The target is a B12-binding N-terminal domain-containing protein from an Elusimicrobiota bacterium, possibly just one domain of it.

Target sequence: MSDKFNLSQLTQEIISSQLKGSPDAPSMAAEIAKKTIVAGVRGTQTSGQIPQETVEQICLGAMKGLLLLEKDLPKAAVHILNRMAEASSELHMDPEEMMTWAMRGISRITPLVSTDIRWNIQRAIEDQYMGAGEVFARLCGEISS

Starting minibinder sequence: SDAFLDEVAKVLVKQYKVFLAENSDADEEEKKELLKQKMNFYRQVSGSSDEKVEKIIEKKLLQ

This is the structural model for those sequences.
Amino acid sequence: MSDKFNLSQLTQEIISSQLKGSPDAPSMAAEIAKKTIVAGVRGTQTSGQIPQETVEQICLGAMKGLLLLEKDLPKAAVHILNRMAEASSELHMDPEEMMTWAMRGISRITPLVSTDIRWNIQRAIEDQYMGAGEVFARLCGEISS
Amino acid sequence: SDAFLDEVAKVLVKQYKVFLAENSDADEEEKKELLKQKMNFYRQVSGSSDEKVEKIIEKKLLQ
Repeated sequence: MSDKFNLSQLTQEIISSQLKGSPDAPSMAAEIAKKTIVAGVRGTQTSGQIPQETVEQICLGAMKGLLLLEKDLPKAAVHILNRMAEASSELHMDPEEMMTWAMRGISRITPLVSTDIRWNIQRAIEDQYMGAGEVFARLCGEISS
Repeated sequence: SDAFLDEVAKVLVKQYKVFLAENSDADEEEKKELLKQKMNFYRQVSGSSDEKVEKIIEKKLLQ
């Protein structure tokens, strides 16, 4: 069922196609993720889907697209979280919930990247959002279990 | 931007075509529902009318 409308793959393909050769791909990918999340979350009211999975899948797709383009993933993670604060305002949702869902989506990149990249993502998140690095680390640990 | 929206439409249609190729035995109601879901998503992203969305997506399907 989820394979039929794959938000992760949709987002990945949009980013890898639109941002190839872009000098500011991480920031632009976060903008794409925000637009896609706002549209996707608004659609969940009519489909019966919960918004958490939509946010998680789109954030994962954005990271995968940037991974394919060999772009700065730690920078992208921070930009995505910044855009989730904005998206939560547009959607009238709790910004802490939105950012946690986004971090869970981002954490799903970790099986696809080196431990060094995972650590750099965690550090970048903590540098911008005090305490969020620990949340990200916990979410990464849940994947291993 | 117009380039972003064009890419969204292109990817949505590609996913639909892949579904059709991989699920040749899907019934017509299932196919119509999936296409409707993708059109609704494009409508939300673009802000376009239902009529404009249908024209855009149907044109992409012929490509």

All structures and binding effects described here are predicted by computation, not measured in a laboratory.

## Variant 1: E30S

Glu30, in the binder's second helix, forms a salt bridge with target Lys4. What does E30S do?

Prediction: The variant binds worse than the starting design, which remains the current lead. No reliable pose emerges. Serine is short and uncharged, so losing the attraction to the lysine may contribute.

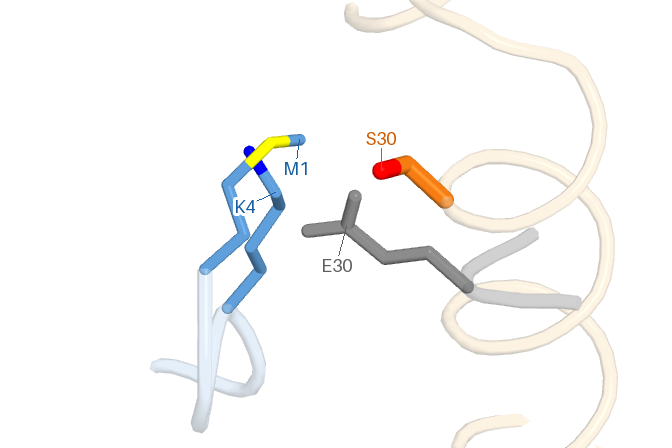
E30S near target Met1 and Lys4, with the old side chain in gray, the new one in orange and target residues in blue. Dashes in these pictures mark polar contacts in a single prediction; the text counts only contacts that most of the models share.

## Variant 2: L34F/F41Y

In the same helix, Leu34 rests against target Lys4, while Phe41 contacts target Phe5, Leu7, Leu10, Thr36 and Gly40. How does L34F/F41Y fare?

Prediction: Affinity falls sharply, and both mutations are dropped. The binder's placement is uncertain. A bulky ring at 34 could crowd the interface, or a hydroxyl at 41 could suit its largely nonpolar surroundings poorly.

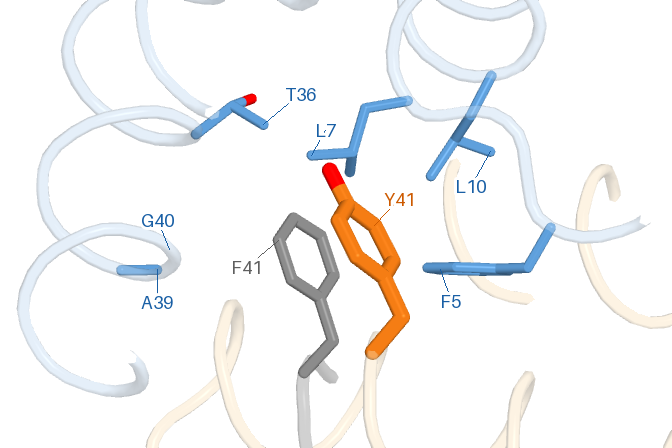
F41Y with target Phe5, Leu7, Leu10, Thr36, Ala39 and Gly40.

## Variant 3: K38M

Lys38, also in the second helix, lies against Phe5 in the target's N-terminal loop. What follows from K38M?

Prediction: Affinity rises, and this becomes the current lead. Met38 keeps the contact with target Phe5, which gains binder Gln15 and Leu34 as partners but loses Phe41. Methionine offers similar reach without a charge, probably a better match for an aromatic ring.

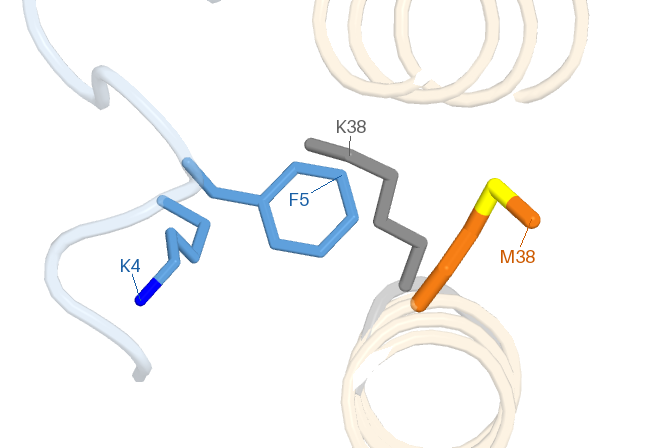
K38M beside target Lys4 and Phe5.

## Variant 4: Q15S/Q44M

Gln15, in the binder's first helix, touches target Phe5 and hydrogen-bonds to the backbone of target Asn6. Gln44, in the second, contacts target Ala39. What does Q15S/Q44M do?

Prediction: The pair is strongly disfavored by the calculation and is discarded. There is no dependable pose. Serine may be too short to reach the target backbone, though Met44 could also be responsible.

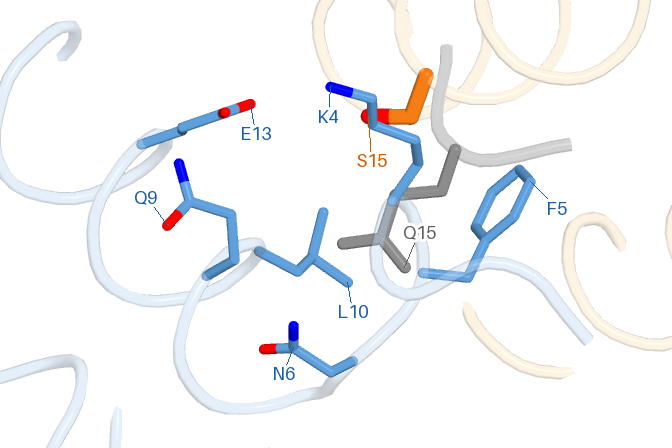
Q15S with nearby target residues including Phe5, Asn6 and Leu10.

## Variant 5: K14N

Lys14, in the binder's first helix, makes a salt bridge with target Glu13. How does K14N compare?

Prediction: Affinity is about the same, so the current lead stays. Asn14 has no persistent target contact. The salt bridge seems to add little, as is common when water competes for both charges.

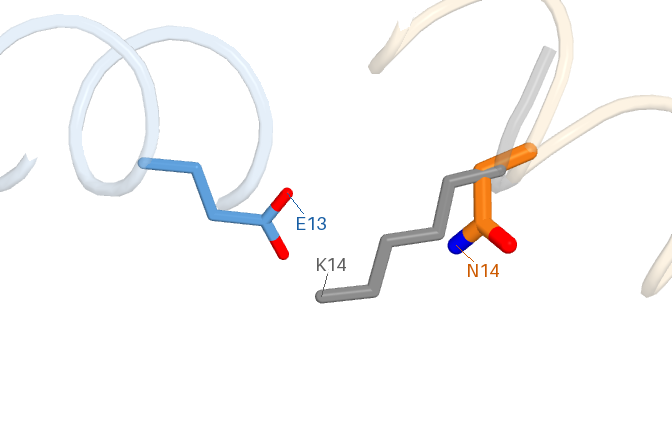
K14N opposite target Glu13.

## Variant 6: Q15T/L34V

Binder Gln15 bonds to the target's Asn6 backbone and touches its Phe5, while binder Leu34 contacts target Lys4 and Phe5. What happens with Q15T/L34V?

Prediction: The variant binds much worse and is set aside. Its pose is unresolved. Both replacements are shorter and branch near the backbone, which could cost reach toward the target loop as well as helix stability.

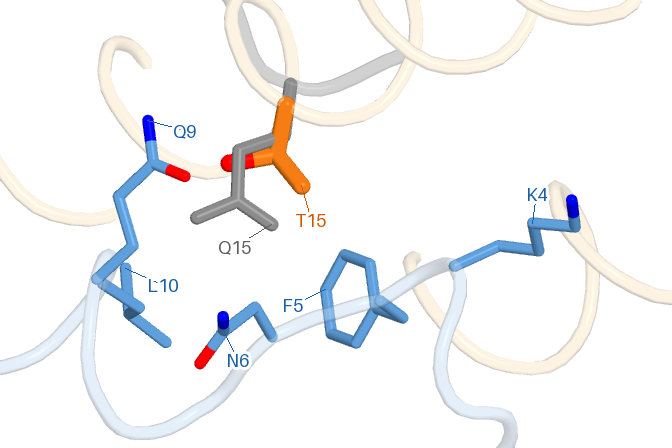
Q15T with nearby target residues including Lys4, Phe5 and Asn6.

## Variant 7: V11S/F19Q

In the binder's first helix, Val11 contacts target Leu10 and Glu13, and Phe19 lies against target Lys4. What is the effect of V11S/F19Q?

Prediction: Together the mutations strengthen binding, and both enter the current lead. Ser11 hydrogen-bonds to target Glu13, while Gln19 keeps the contact with target Lys4 and bonds to its backbone. Binder Gln15 now also packs against target Asn6.

The new hydrogen bonds may explain the gain, but neither mutation can be credited alone. Binder Glu30 loses its salt bridge here, so that pairing appears dispensable in this setting.

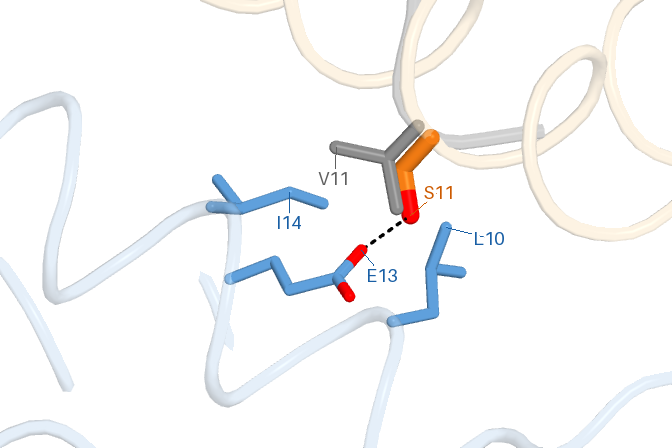
V11S among target Leu10, Glu13 and Ile14.

## Variant 8: E7D/K14Y

Glu7, in the binder's first helix, lies along target Ile14, Ser17 and Gln18 and hydrogen-bonds to that serine. Binder Lys14 pairs with target Glu13. How does E7D/K14Y fare?

Prediction: Affinity is far lower, and neither mutation is kept. The complex cannot be modelled with confidence. Since asparagine was tolerated at 14, aspartate's shorter reach or tyrosine's bulk seems a likelier cause than the missing lysine charge.

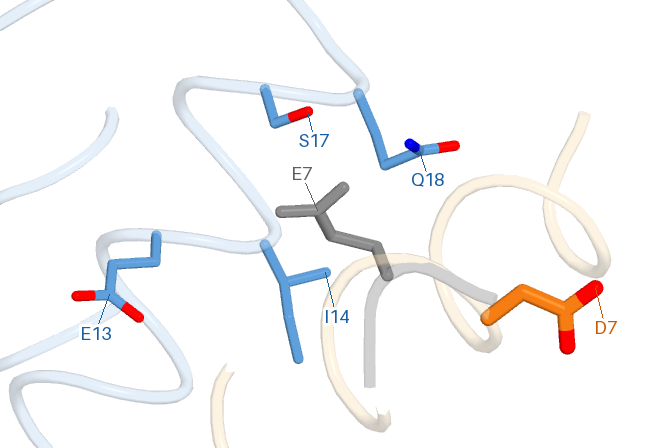
E7D, with the variant overlaid on the earlier design's pose, near target Glu13, Ile14, Ser17 and Gln18.

## Variant 9: A3L/Q15G

Ala3, near the binder's N-terminus, only grazes target Gln18. Binder Gln15 contacts target Phe5 and Asn6 and bonds to the latter's backbone. What does A3L/Q15G do?

Prediction: The pair greatly weakens binding and is dropped. No trustworthy pose is found. Glycine removes the bonding side chain and tends to destabilize helices. Serine, threonine and glycine at 15 all accompany large losses, suggesting that glutamine matters, though each comes with another mutation.

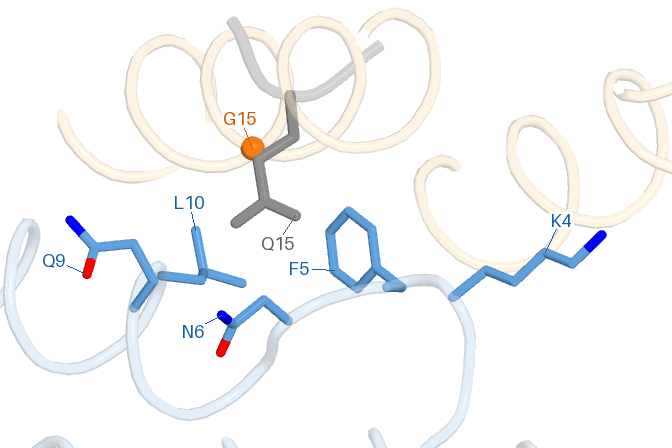
Q15G with nearby target residues including Phe5, Asn6 and Gln9.

## Variant 10: E7L/S11V

Binder Glu7 contacts target Ile14, Ser17 and Gln18, bonding to the serine, and binder Ser11 bonds to target Glu13. What follows from E7L/S11V?

Prediction: Affinity falls steeply, leaving the current lead in place. The binding arrangement is uncertain. Neither new side chain can hydrogen-bond, and losing both polar links may be costly. Valine served at 11 in earlier leads, so its effect may depend on context.

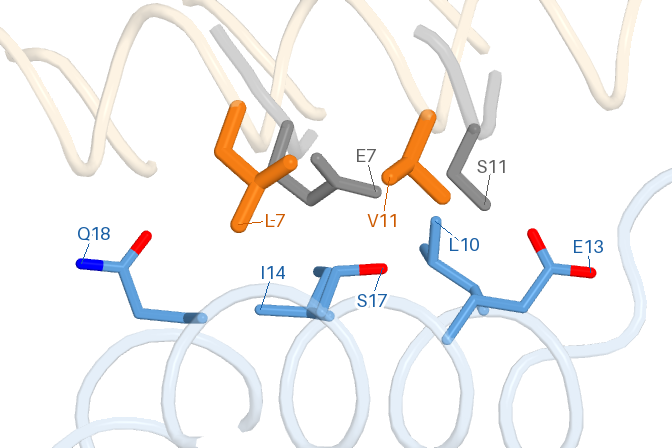
E7L/S11V facing target Leu10, Glu13, Ile14, Ser17 and Gln18.

## Variant 11: V8M/L12F

In the binder's first helix, Val8 touches target Ile14, and Leu12 touches target Phe5 and Leu10. How does V8M/L12F compare?

Prediction: The calculation strongly disfavors this variant, and it is not kept. Met8 merely brushes target Ile14 and Gln18, while Phe12 contacts target Leu10 and Ile14. Binder Gln15 gains target Leu10 and binder Gln19 gains target Phe5, but binder Phe4 loses target Ile14, Ile32 and Lys35. The added bulk seems to shift the helix and unseat that ring.

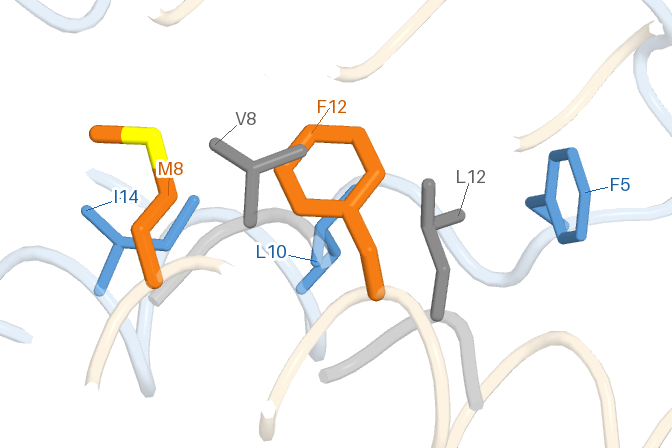
V8M/L12F with target Phe5, Leu10 and Ile14.

## Variant 12: A3E/E7L

Binder Ala3 sits lightly against target Gln18, while binder Glu7 contacts target Ile14, Ser17 and Gln18 and bonds to the serine. What happens with A3E/E7L?

Prediction: The variant binds worse, and the current lead stands. Glu3 finds no steady partner, and Leu7 retains only target Gln18. Reduced contact along this target helix may explain the loss, but either mutation could cause it.

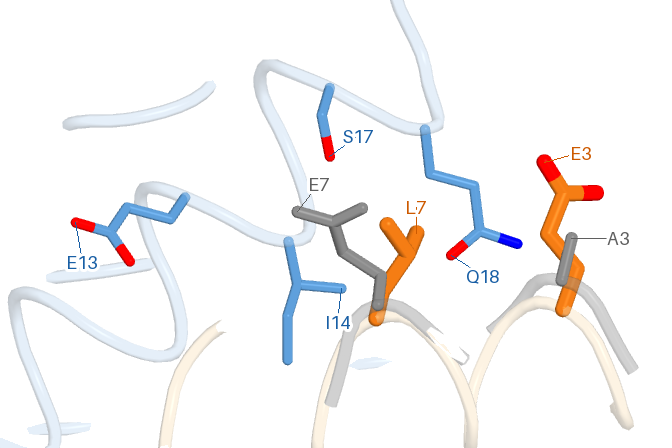
A3E/E7L near target Glu13, Ile14, Ser17 and Gln18.

## Variant 13: F4Y

Phe4, in the binder's first helix, nestles among target Ile14, Ile32 and Lys35. What is the effect of F4Y?

Prediction: Affinity rises greatly, making this the current lead. Tyr4 preserves those contacts and adds a hydrogen bond to target Thr36, although binder Phe41 loses target Leu10. The ring probably still fills the nonpolar site while its hydroxyl reaches a polar partner.

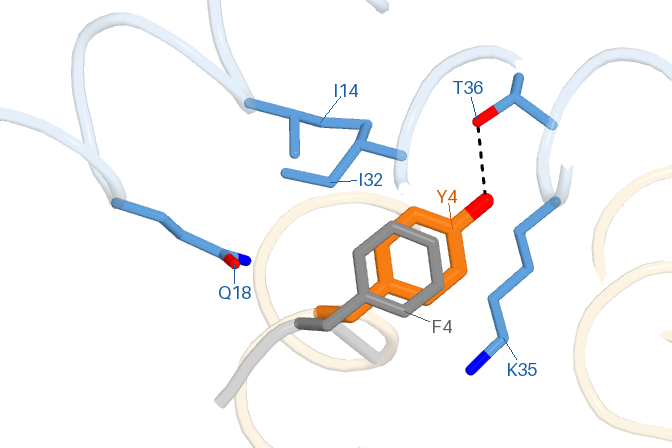
F4Y among target Ile14, Gln18, Ile32, Lys35 and Thr36.

## Variant 14: E7L/Q44E

Binder Glu7 bonds to target Ser17 and also touches target Ile14 and Gln18. Binder Gln44 contacts target Ala39. How does E7L/Q44E fare?

Prediction: Affinity is essentially unchanged, and the pair is not adopted. Leu7 and Glu44 keep the packing contacts, but the bond to target Ser17 goes, as does one from the binder's Ala3 backbone to target Gln18. Leucine is thus tolerated at 7 here, perhaps because Tyr4 steadies the helix or because the accompanying mutation differs.

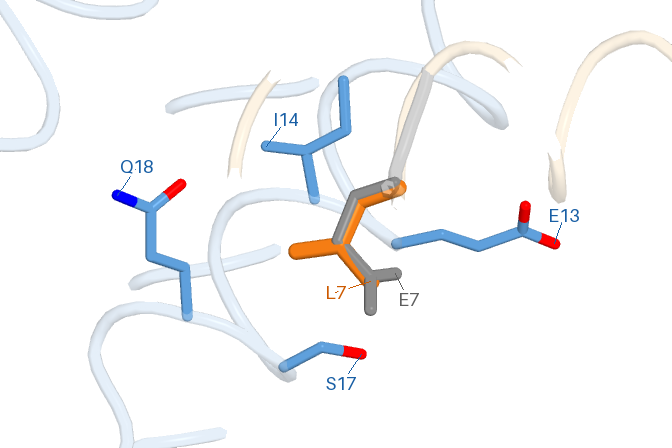
E7L beside target Glu13, Ile14, Ser17 and Gln18.

## Variant 15: Q19F/Q44E

Binder Gln19 touches target Lys4 and bonds to its backbone, while binder Gln44 rests on target Ala39. What does Q19F/Q44E do?

Prediction: The variant binds about as well as the current lead, which is retained. Phe19 still touches target Lys4, and Glu44 still touches target Ala39. Aromatic packing may make up for the lost hydrogen bond, or that bond may contribute little.

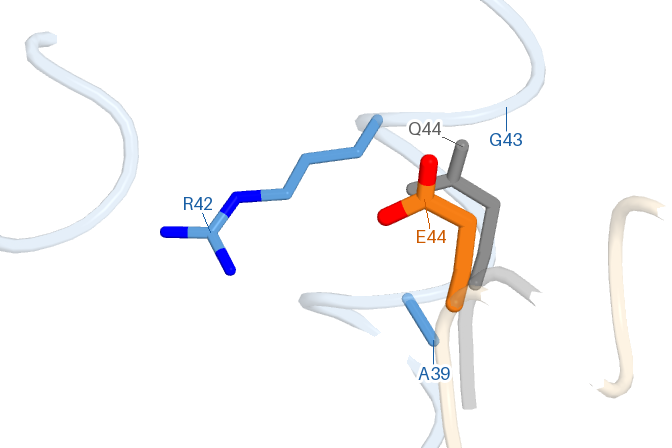
Q44E near target Ala39, Arg42 and Gly43.

## Variant 16: Q19W/V45A

Binder Gln19 contacts both target Lys4 and its backbone. Val45, in the binder's second helix, packs against target Ala39. What follows from Q19W/V45A?

Prediction: Affinity is higher, and both mutations join the current lead. Trp19 lies against target Lys4, while Ala45 only skims target Ala39. Binder Glu30 regains its salt bridge with target Lys4, and binder Gln37 bonds to the backbone of target Ser2. Tryptophan's broad ring may support the lysine, or the smaller alanine may let the helix settle.

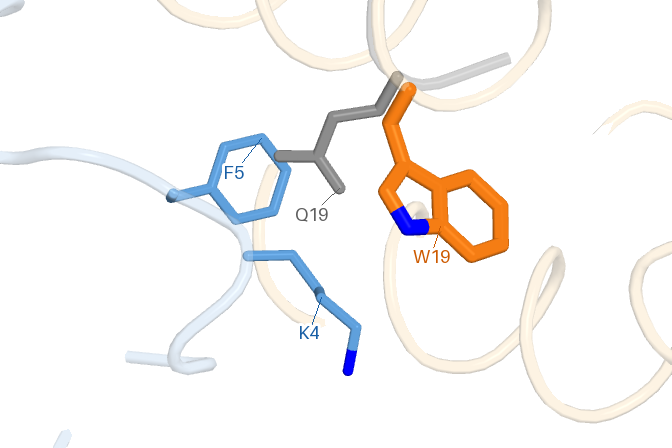
Q19W beside target Lys4 and Phe5.

## Variant 17: L12I/Q44E

Binder Leu12 contacts target Phe5 and Leu10, and binder Gln44 now touches target Ala39 and Arg42. How does L12I/Q44E compare?

Prediction: Affinity holds about level, so the current lead stays. Ile12 keeps only target Phe5, while binder Phe41 picks up target Phe5, Leu10 and Thr36. Binder Gln15 and Tyr16 lose target Phe5, and binder Gln37 loses its bond to target Ser2. These shifts may offset one another. Glu44 keeps its contacts but forms no salt bridge with target Arg42.

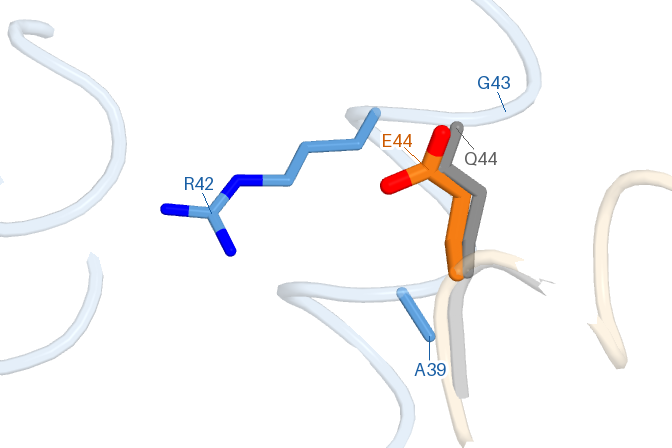
Q44E with target Ala39, Arg42 and Gly43.

## Variant 18: A3P/L62A

The backbone of binder Ala3 hydrogen-bonds to target Gln18. Leu62, in the binder's third helix, has no lasting target contact. What happens with A3P/L62A?

Prediction: The calculation shows no clear preference, and neither mutation is carried forward. Pro3 preserves the backbone bond, and Ala62 stays clear of the target. Proline is often tolerated in a helix's first turn, which may explain its small effect.

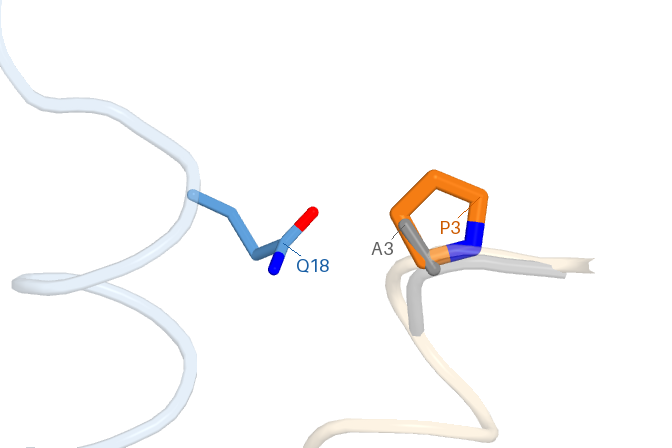
A3P next to target Gln18.

## Variant 19: A3L/Y4H

Binder Ala3 bonds through its backbone to target Gln18. Binder Tyr4 packs among target Ile14, Ile32 and Lys35 and bonds to both the side chain and backbone of target Thr36. What does A3L/Y4H do?

Prediction: The pair weakens binding substantially and is discarded. His4 contacts target Gln18 instead, while Leu3 and the binder's Ser1 and Asp2 engage target Lys35. Binder Glu7 loses target Ile14 and Ser17, and binder Phe41 trades target Leu7 for Ala39. The smaller, more polar histidine probably fills the tyrosine's site poorly, though Leu3 may also drive the rearrangement.

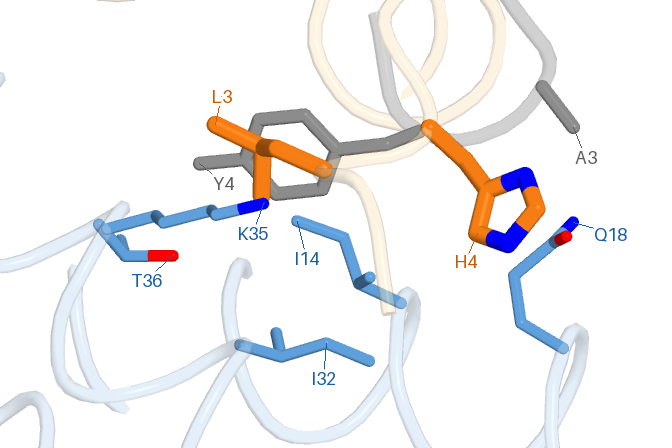
A3L/Y4H with target Ile14, Gln18, Ile32, Lys35 and Thr36.

## The final design

Variant 16 is the best overall. It carries F4Y/V11S/F19W/K38M/V45A, has a confidently modelled interface and is predicted to bind far better than the starting design.

Final sequence: SDAYLDEVAKSLVKQYKVWLAENSDADEEEKKELLKQMMNFYRQASGSSDEKVEKIIEKKLLQ

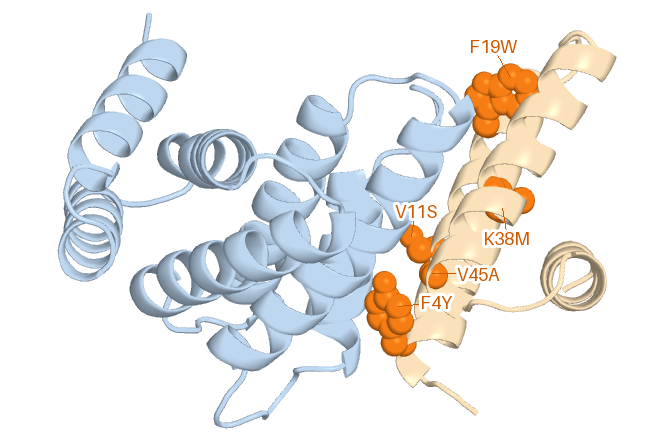
The whole final complex, with the target in pale blue, the binder in pale orange and side chains that differ from the start as orange spheres.

## What this target wants

The predictions most clearly favor tyrosine at binder position 4, with its ring among target Ile14, Ile32 and Lys35 and its hydroxyl reaching target Thr36. Along the same binder helix, they support Glu7 against target Ile14 and Ser17, Ser11 bonded to target Glu13, and moderately sized nonpolar residues at 8 and 12.

Around the target's N-terminal loop, they favor uncharged Met38 and Leu34 against target Phe5, and Gln15 reaching the target's Asn6 backbone. Trp19 and Glu30 flank target Lys4, while Phe41 packs against target Met1, Leu7 and Gly40. The evidence for Ser11, Trp19 and Ala45 comes only from paired mutations. Binder positions 14, 44 and 62 appear more forgiving.

The calculations disfavor serine at 30 and, within pairs, short residues at 15, aspartate at 7, histidine at 4, leucine at 3, and extra bulk at 8 and 12 or at 34 and 41. Overall, they favor keeping the nonpolar fit intact and adding polar groups where the target offers a partner within reach.